Designing an antibody Fv against an ArsR family regulator

The target was a bacterial transcriptional regulator of the ArsR family. Its site was mostly helical, bordered by loop and strand residues, and mixed hydrophobic side chains with charged ones.

Target sequence: MHIENCCKGLDDKTLKEIKEKMPKEEALYLLSDFFKVFGDSTRIKLIYALFNGEMCVGTIANLLDMSQSSVSHQLRILRNNRLVKTRKEGKLVYYSLDDKHVEAIYQMGLDHIMEKEVK

Starting design: VH: QVQLQQSGPRLVRPSQTLSLTCAISGDSITSRYASWSWIRQSPSRGLEWLGRTSSGYYGSNDYAVSVKSRITVNPDTSRNQFTLQLNSVTPEDTALYYCARGYYEYIFRGVEFDYWGQGTLVTVSS VL: QSALTQPASVSGSPGQSITISCTGTSSDKHIREFFSWYQQHPDKAPKVLLYEDSERPSGVSSRFSGSKSGNTASLTISGLQAEDQADYHCSSSRFQPPPVFGGGTKLTVL

A model of the two together, with the target as the first chain:
């Protein structure tokens, strides 16, 4: 009885519906890869910097006390994953946050990790 | 319904401290999605943001450079209110003072400023 | 003088549309900012009309609309009514404080 109750939460019909409504595996894989891009403290700092506006590599490198090559590498990862976008003006390339979803995810992550500190 | 109710003296002598209080109803001073500002208005300068207090991660006490050396904005969580202290006032500090709420759904995305107090005209003169 | 420039006054007749401009003096076009607009009747506190350049809070008439091009924000009031006679303030907010206000525009409805 106790062991059976621990294993028996949802009935088979409900479990089948959950399985059928699961997002396709390709979408789940892409979602997983998207979150991995946020799983780096350097990229988190880059995203934070871009809340202020668009910046070139040199500006970001100076702001974050990083080499330009390191910043360029991280920005390429962010751009390939559509977290940042570019705008060219003459010889300069400006990076900015791709859309408001990036901002929302960043904020929700902060909200979550900071809940315990308010307590 | 959020309401901000101001109180404090209307006449302050030069070199003294201007002190105003803003009582909040319908929201909490500790809201992580809100900031609580003081803004003043005069014919010569128009609307001028002075400073704020907030409980969010990007929130702290922030002050306008023009008054940073003389201003303090303090929350009072037990009374659900916040105060303005402006030290060493001069006649140039004569203005209509407002408290106001900024409210944010996301970082930087939201309304600055959606609710305002009724205003307190403060005169600084001998 | 504020960092945001607004015309000192504008006027219009009932039923007309008018536009109030708000232009930043900042030379740094790369800074991310959002504009807000406030209506202020005599002896009253400002009331927000628009935020995030063009978003309208609940309860604000659709006659009020906003736009932004470069560092210039615009408030358009369509179908002017007598009660629209008021002062109008713009502000700009950036990720870092402080927010900045314009000098205000007095709207007269003739």
């Amino acid at each position: 009885m106790h062991i059976e109750n621990c294993c028996k939460g949802l009935d088979d019909k409900t479990l089948k519906e959950i399985k059928e409504k699961m997002p396709k595996e390709e979408a789940l894989y892409l979602l997983s890869d998207f979150f991995k891009v946020f799983g780096d403290s350097t990229r988190i700092k880059l995203i934070y910097a871009l809340f202020n506006g668009e910046m070139c590599v040199g500006t970001i490198a100076n702001l974050l006390d990083m080499s330009q090559s390191s910043v360029s590498h991280q920005l390429r990862i962010l751009r390939n994953n559509r977290l940042v976008k570019t705008r060219k003006e003459g010889k300069l390339v400006y990076y900015s946050l791709d859309d408001k979803h990036v901002e929302a995810i960043y904020q929700m992550g902060l909200d979550h990790i900071m809940e315990k500190e308010v307590k | 319904q959020v309401q901000l109710q101001q109180s404090g003296p209307r006449l302050v002598r030069p070199s003294q401290t201007l002190s105003l209080t803003c009582a909040i109803s319908g929201d909490s001073i500790t809201s992580r999605y809100a900031s609580w500002s003081w803004i003043r208005q005069s014919p010569s300068r128009g609307l001028e943001w002075l400073g704020r207090t907030s409980s969010g991660y990007y929130g702290s006490n922030d002050y306008a450079v023009s008054v940073k050396s003389r201003i303090t904005v303090n929350p009072d969580t037990s009374r659900n209110q916040f105060t303005l202290q402006l030290n060493s006032v001069t006649p140039e500090d004569t203005a209509l003072y407002y408290c106001a709420r900024g409210y944010y759904e996301y970082i930087f995305r939201g309304v600055e400023f959606d609710y305002w107090g009724q205003g307190t005209l403060v005169t600084v003169s001998s | 003088q504020s960092a945001l420039t607004q015309p000192a006054s504008v006027s219009g007749s009932p039923g007309q549309s008018i536009t109030i401009s708000c232009t930043g003096t900042s030379s740094d076009k790369h800074i991310r900012e959002f504009f807000s607009w406030y209506q202020q009747h005599p002896d009253k506190a400002p009331k927000v009309l628009l935020y995030e350049d063009s978003e309208r809070p609940s309860g604000v008439s659709s006659r009020f609309s906003g736009s932004k091009s470069g560092n210039t924000a615009s408030l358009t009031i369509s179908g002017l009514q007598a009660e629209d006679q008021a002062d109008y303030h713009c502000s700009s907010s950036r990720f870092q404080p402080p927010p900045v206000f314009g000098g205000g525009t007095k709207l007269t409805v003739l």

Every structure and outcome here is a computed prediction, not a laboratory measurement. Numbering is sequential along each chain. Binder residues are marked heavy or light, and unmarked residues belong to the target.

The first mutant combined light H30N, I31S and Q96S. Light H30 had hydrogen-bonded to E54 and lain against Y94, light I31 had grazed N52 and G53, and light Q96 had hydrogen-bonded to Y48 and N52. It underperformed the start in silico by a wide margin. No reliable pose emerged, but the smaller side chains may have fallen short of their partners.

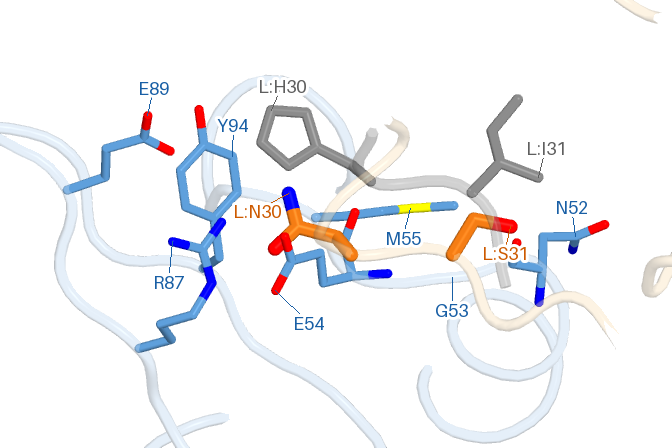
Light H30N and I31S overlaid on the earlier pose near N52, E54 and Y94, with old side chains gray, new ones orange and target residues blue. Dashes in these pictures mark polar contacts in a single prediction; some don't hold up in repeat predictions, and the text doesn't count them.

Heavy D114Q, light K29R and light Q96A were also made from the start. Heavy D114 had no steady contact, light K29 formed a salt bridge with E89, and light Q96 bonded to Y48 and N52. This mutant underperformed in silico and could not be placed confidently. Alanine cannot make glutamine's side-chain hydrogen bonds, which may have contributed.

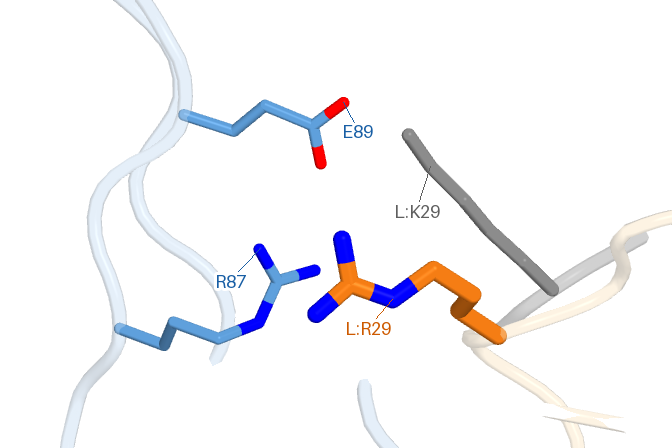
Light K29R beside R87 and E89.

Heavy A34V and S55L changed residues without steady contacts, while the accompanying heavy Y106L replaced a CDR-H3 tyrosine resting on A104. The mutant outperformed the start in silico and became the best design so far. Heavy L106 touched both K100 and A104, heavy E105 gained a salt bridge with K100, and heavy F108 settled against F51 and target Y106 as heavy I107 left F51. The smaller leucine may have let the loop reseat, though its effect was not isolated.

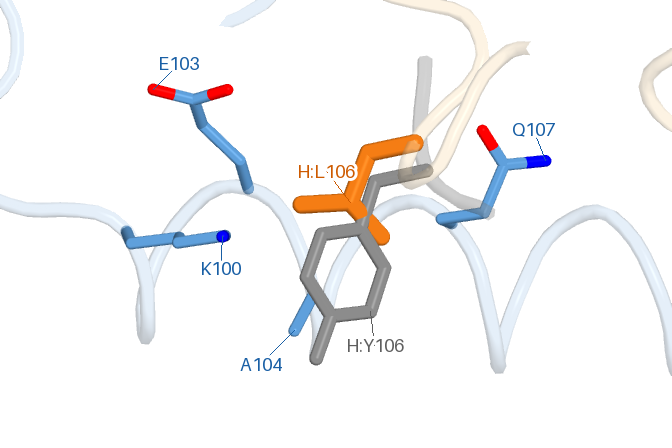
Heavy Y106L among K100, E103, A104 and Q107.

The next mutant joined light K29R with the reversions heavy V34A and L106Y. Light K29 had paired with E89, heavy V34 had no steady partner, and heavy L106 had touched K100 and A104. It underperformed the best design so far in silico. The tyrosine shifted to Q107, heavy E105 lost its bridge to K100, and heavy Y33 lost D111. Light R29 still paired with E89 but lay near the positive R87, so repulsion and altered packing were both plausible causes.

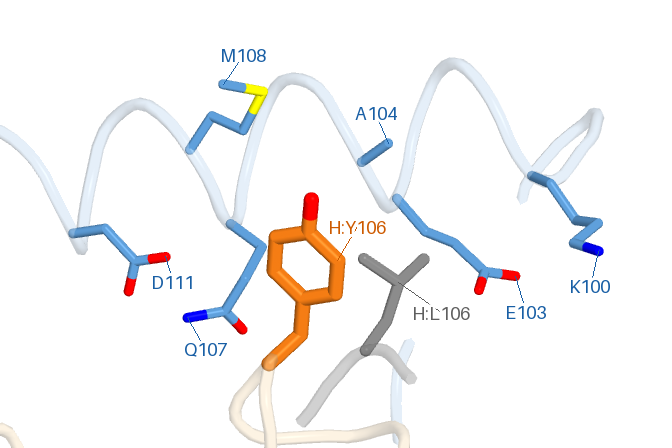
Heavy L106Y with K100, A104, Q107 and D111.

Heavy Y58R, light K29H and light F95Q replaced, respectively, a hydrogen-bond partner of D111, the lysine paired with E89, and a ring lying against Y48 and F51. In silico, the combination underperformed. Neither heavy R58 nor light H29 held a steady contact, and light Q95 hydrogen-bonded to Y48 but left F51. That bond probably did not repay the lost interactions.

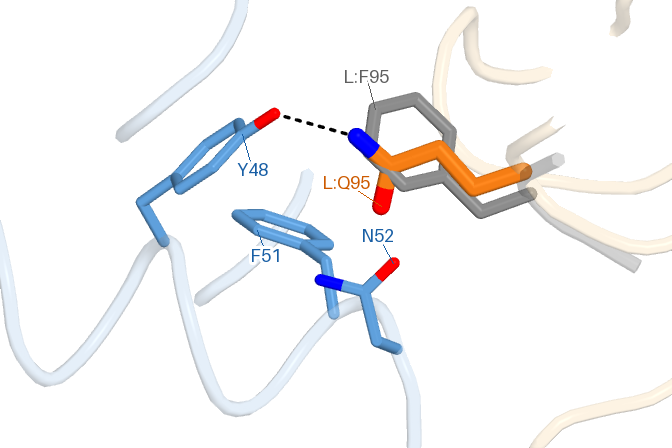
Light F95Q next to Y48, F51 and N52.

Heavy F108L came with light K29N and I31L. Heavy F108 had nestled against F51, Y106 and Q107, light K29 had bridged to E89, and light I31 had only brushed N52 and G53. The mutant heavily underperformed in silico, with no dependable pose. Losing a broad aromatic face and a charge pair was a possible explanation.

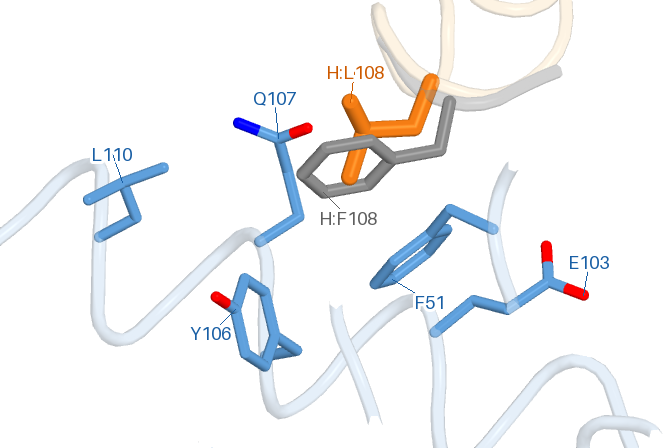
Heavy F108L amid target F51, Y106, Q107 and L110.

Another mutant carried heavy F108T with light R32Q and E52D. Heavy F108 had covered the patch around F51, and light E52 had paired with K100. Light R32 had leaned on F51, hydrogen-bonded to the backbones of F51 and N52, and formed a salt bridge with E103. The result underperformed badly in silico. Its placement was uncertain, but threonine offers little hydrophobic surface and glutamine lacks the charge to pair with E103, so either could have hurt.

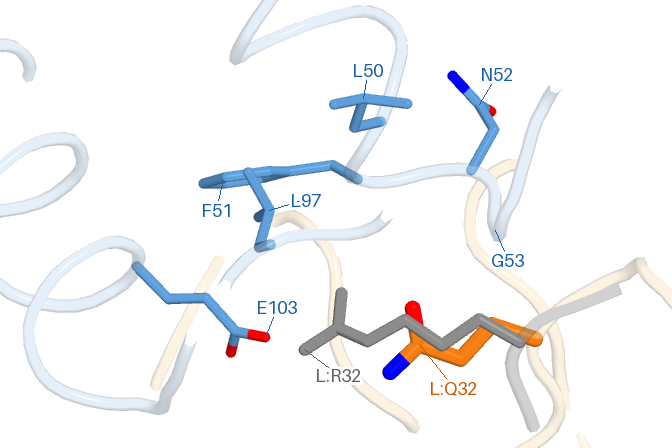
Light R32Q near F51, N52 and E103.

Heavy Y57G, heavy E105R and light R32L altered a tyrosine against D111 and M114, a glutamate paired with K100, and the arginine spanning F51, N52 and E103. This set also underperformed greatly in silico and gave no trustworthy pose. Possible reasons included the missing ring, the loss of arginine's charge, and a new positive charge facing K100.

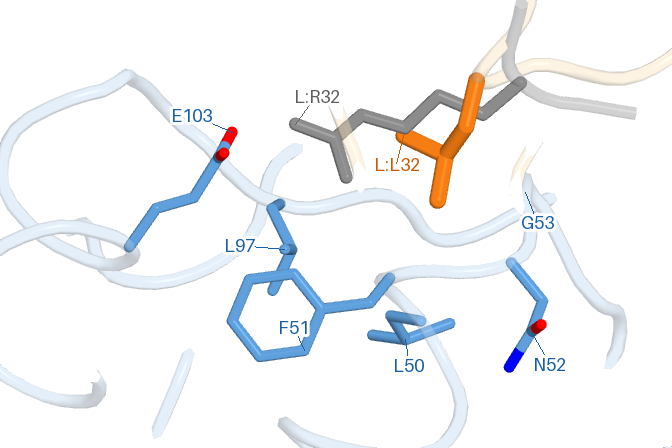
Light R32L overlaid on the earlier pose beside F51, N52 and E103.

Heavy I107H was combined with light K29N and R32L. Heavy I107 had touched Q107 and bonded to it through its backbone, while light K29 and R32 had supplied the salt bridges to E89 and E103. In silico the mutant underperformed severely. Its contacts could not be read reliably, though stripping positive partners from these glutamates was a likely cost.

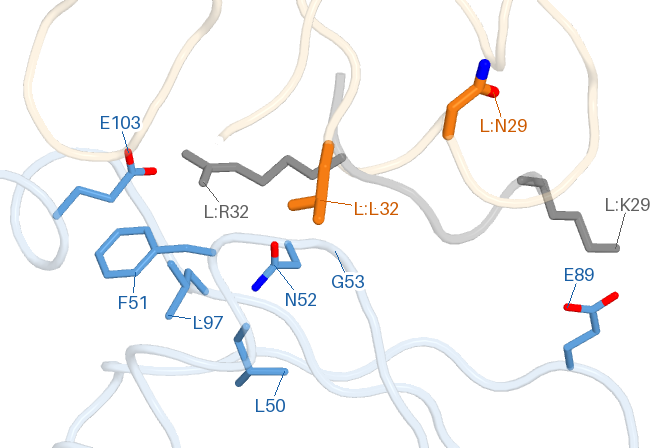
Light R32L and K29N overlaid on the earlier pose with F51, E89 and E103.

Heavy R32K, heavy E112Y and light E33I followed. Of the old residues, only heavy R32 had a steady contact, a salt bridge with D111. The mutant outperformed the best design so far in silico and replaced it. None of the new side chains engaged the target steadily, but heavy Y57 reached E115 and heavy Y58 bonded to the backbone of D111. The contacts did not clearly explain the gain, which may have been indirect.

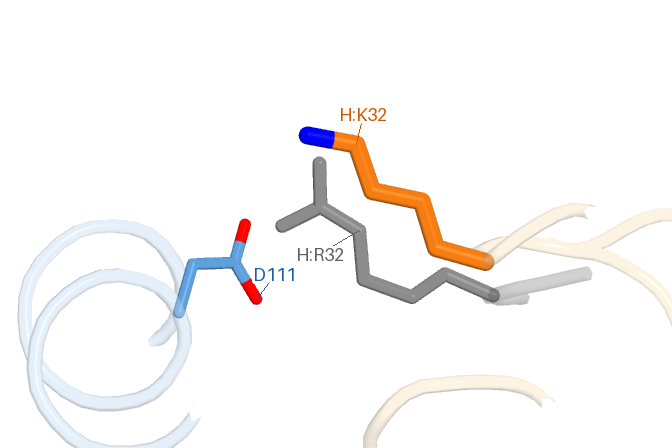
Heavy R32K beside D111.

Heavy S54I, heavy G56Y and light P97Q all replaced residues lacking steady target contacts. Together they outperformed the best design so far in silico and were carried forward. Heavy Y56 now lay against V118, and heavy Y57 traded E115 for packing with L110 and a hydrogen bond to D111. Heavy Y58 lost L110 and its bond to the D111 backbone. A wider CDR-H2 footprint may have helped, although no substitution was tested alone.

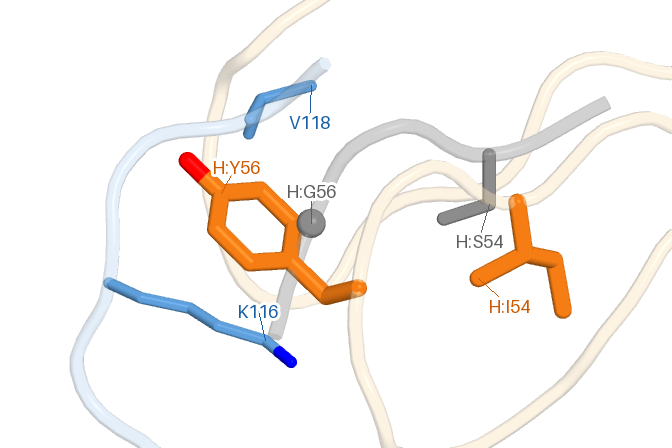
Heavy G56Y and S54I near K116 and V118.

On that background came heavy I107S, heavy R109Y and light F95V. Heavy I107 had held Q107, heavy R109 had paired with E103 while lying along the like-charged K100, and light F95 had covered Y48 and F51. The mutant underperformed in silico by a large margin. No pose was convincing, but reduced hydrophobic bulk and a missing salt bridge were plausible causes.

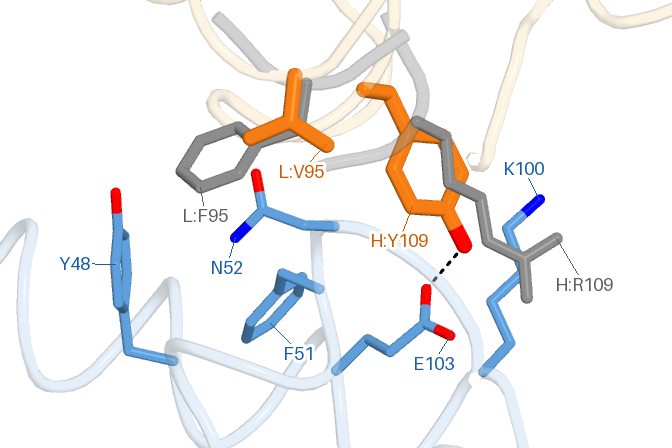
Heavy R109Y and light F95V with Y48, F51, K100 and E103.

Heavy Y57L and E105R were tried with light R32I. Heavy Y57 had contacted L110, D111 and M114, heavy E105 by then only skimmed K100 and Q107, and light R32 still linked F51, N52 and E103. This mutant sharply underperformed in silico. Heavy L57 had no steady contact, heavy R105 sat near the positive K100, and light I32 touched only G53. Lost anchoring on both chains, compounded by repulsion, probably accounted for the drop.

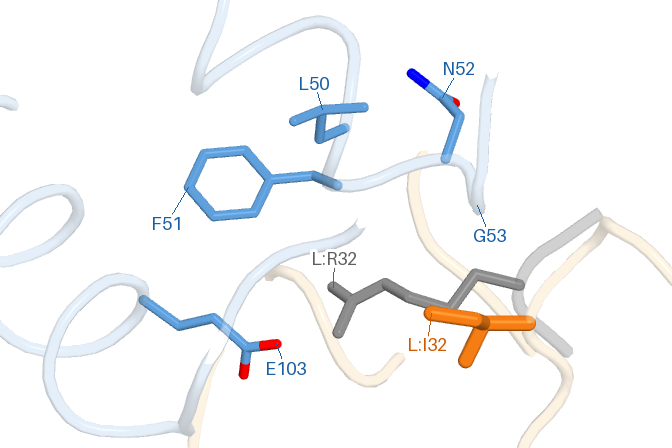
Light R32I by F51, N52, G53 and E103.

Heavy R109K, light F95L and light Q96F changed the arginine against K100 and E103, the ring on Y48 and F51, and the glutamine hydrogen-bonded to Y48. In silico, they underperformed by a long way. Heavy K109 made no steady contact, suggesting that charge alone was not enough there. Light L95 kept only F51, and light F96 rested on Y48 without the hydrogen bond.

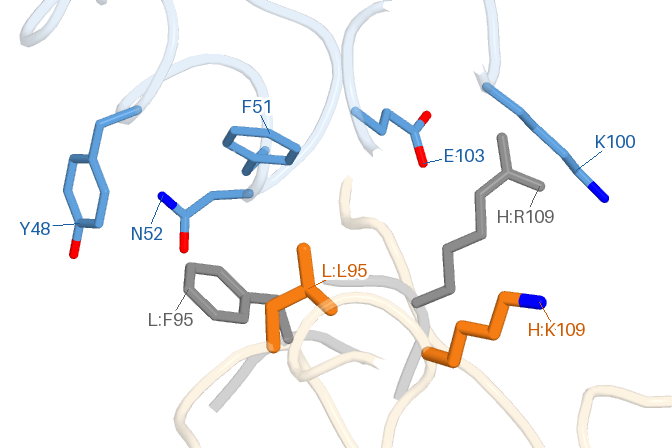
Light F95L and heavy R109K with Y48, F51, K100 and E103.

The best design overall carried heavy R32K, A34V, S54I, S55L, G56Y, Y106L and E112Y, plus light E33I and P97Q. It far outperformed the start in silico, and its interface was predicted with moderate confidence.

Final design: VH: QVQLQQSGPRLVRPSQTLSLTCAISGDSITSKYVSWSWIRQSPSRGLEWLGRTILYYYGSNDYAVSVKSRITVNPDTSRNQFTLQLNSVTPEDTALYYCARGYYELIFRGVYFDYWGQGTLVTVSS VL: QSALTQPASVSGSPGQSITISCTGTSSDKHIRIFFSWYQQHPDKAPKVLLYEDSERPSGVSSRFSGSKSGNTASLTISGLQAEDQADYHCSSSRFQQPPVFGGGTKLTVL

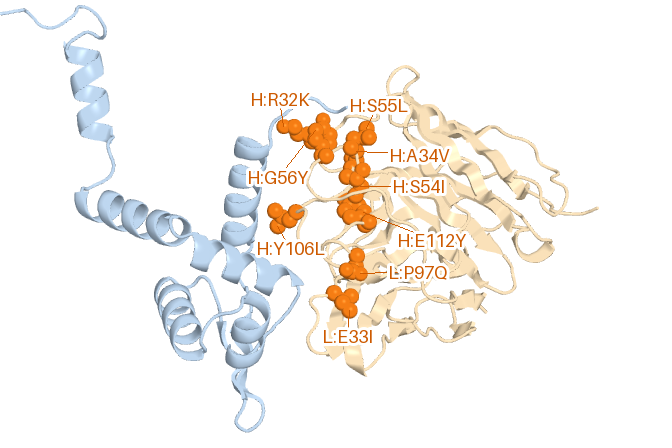
The whole final complex, with the target pale blue, the binder pale orange and side chains that differ from the start as orange spheres.

Because substitutions came in groups, preferences at single positions remained inferences. The predictions favored aromatic rings on the target's hydrophobic patches: heavy F108 against F51, Y106 and L110, light F95 against Y48 and F51, heavy Y57 against L110 and M114, and heavy Y56 against V118. Aliphatic side chains suited heavy L106 by A104 and heavy I107 by Q107.

Around that core, the predictions favored complementary charges, with light R32 and heavy R109 at E103, light K29 at E89 and light E52 at K100. Hydrogen bonds ran from light H30 to E54, light Q96 to Y48, and heavy Y33 and Y57 to D111. They disfavored mutants that shrank the contacting phenylalanines, replaced either arginine at E103, or put arginine at heavy 105 near K100 or light 29 near R87. The predicted gains came from mutants that kept these anchors and mostly changed residues with no steady contact beforehand.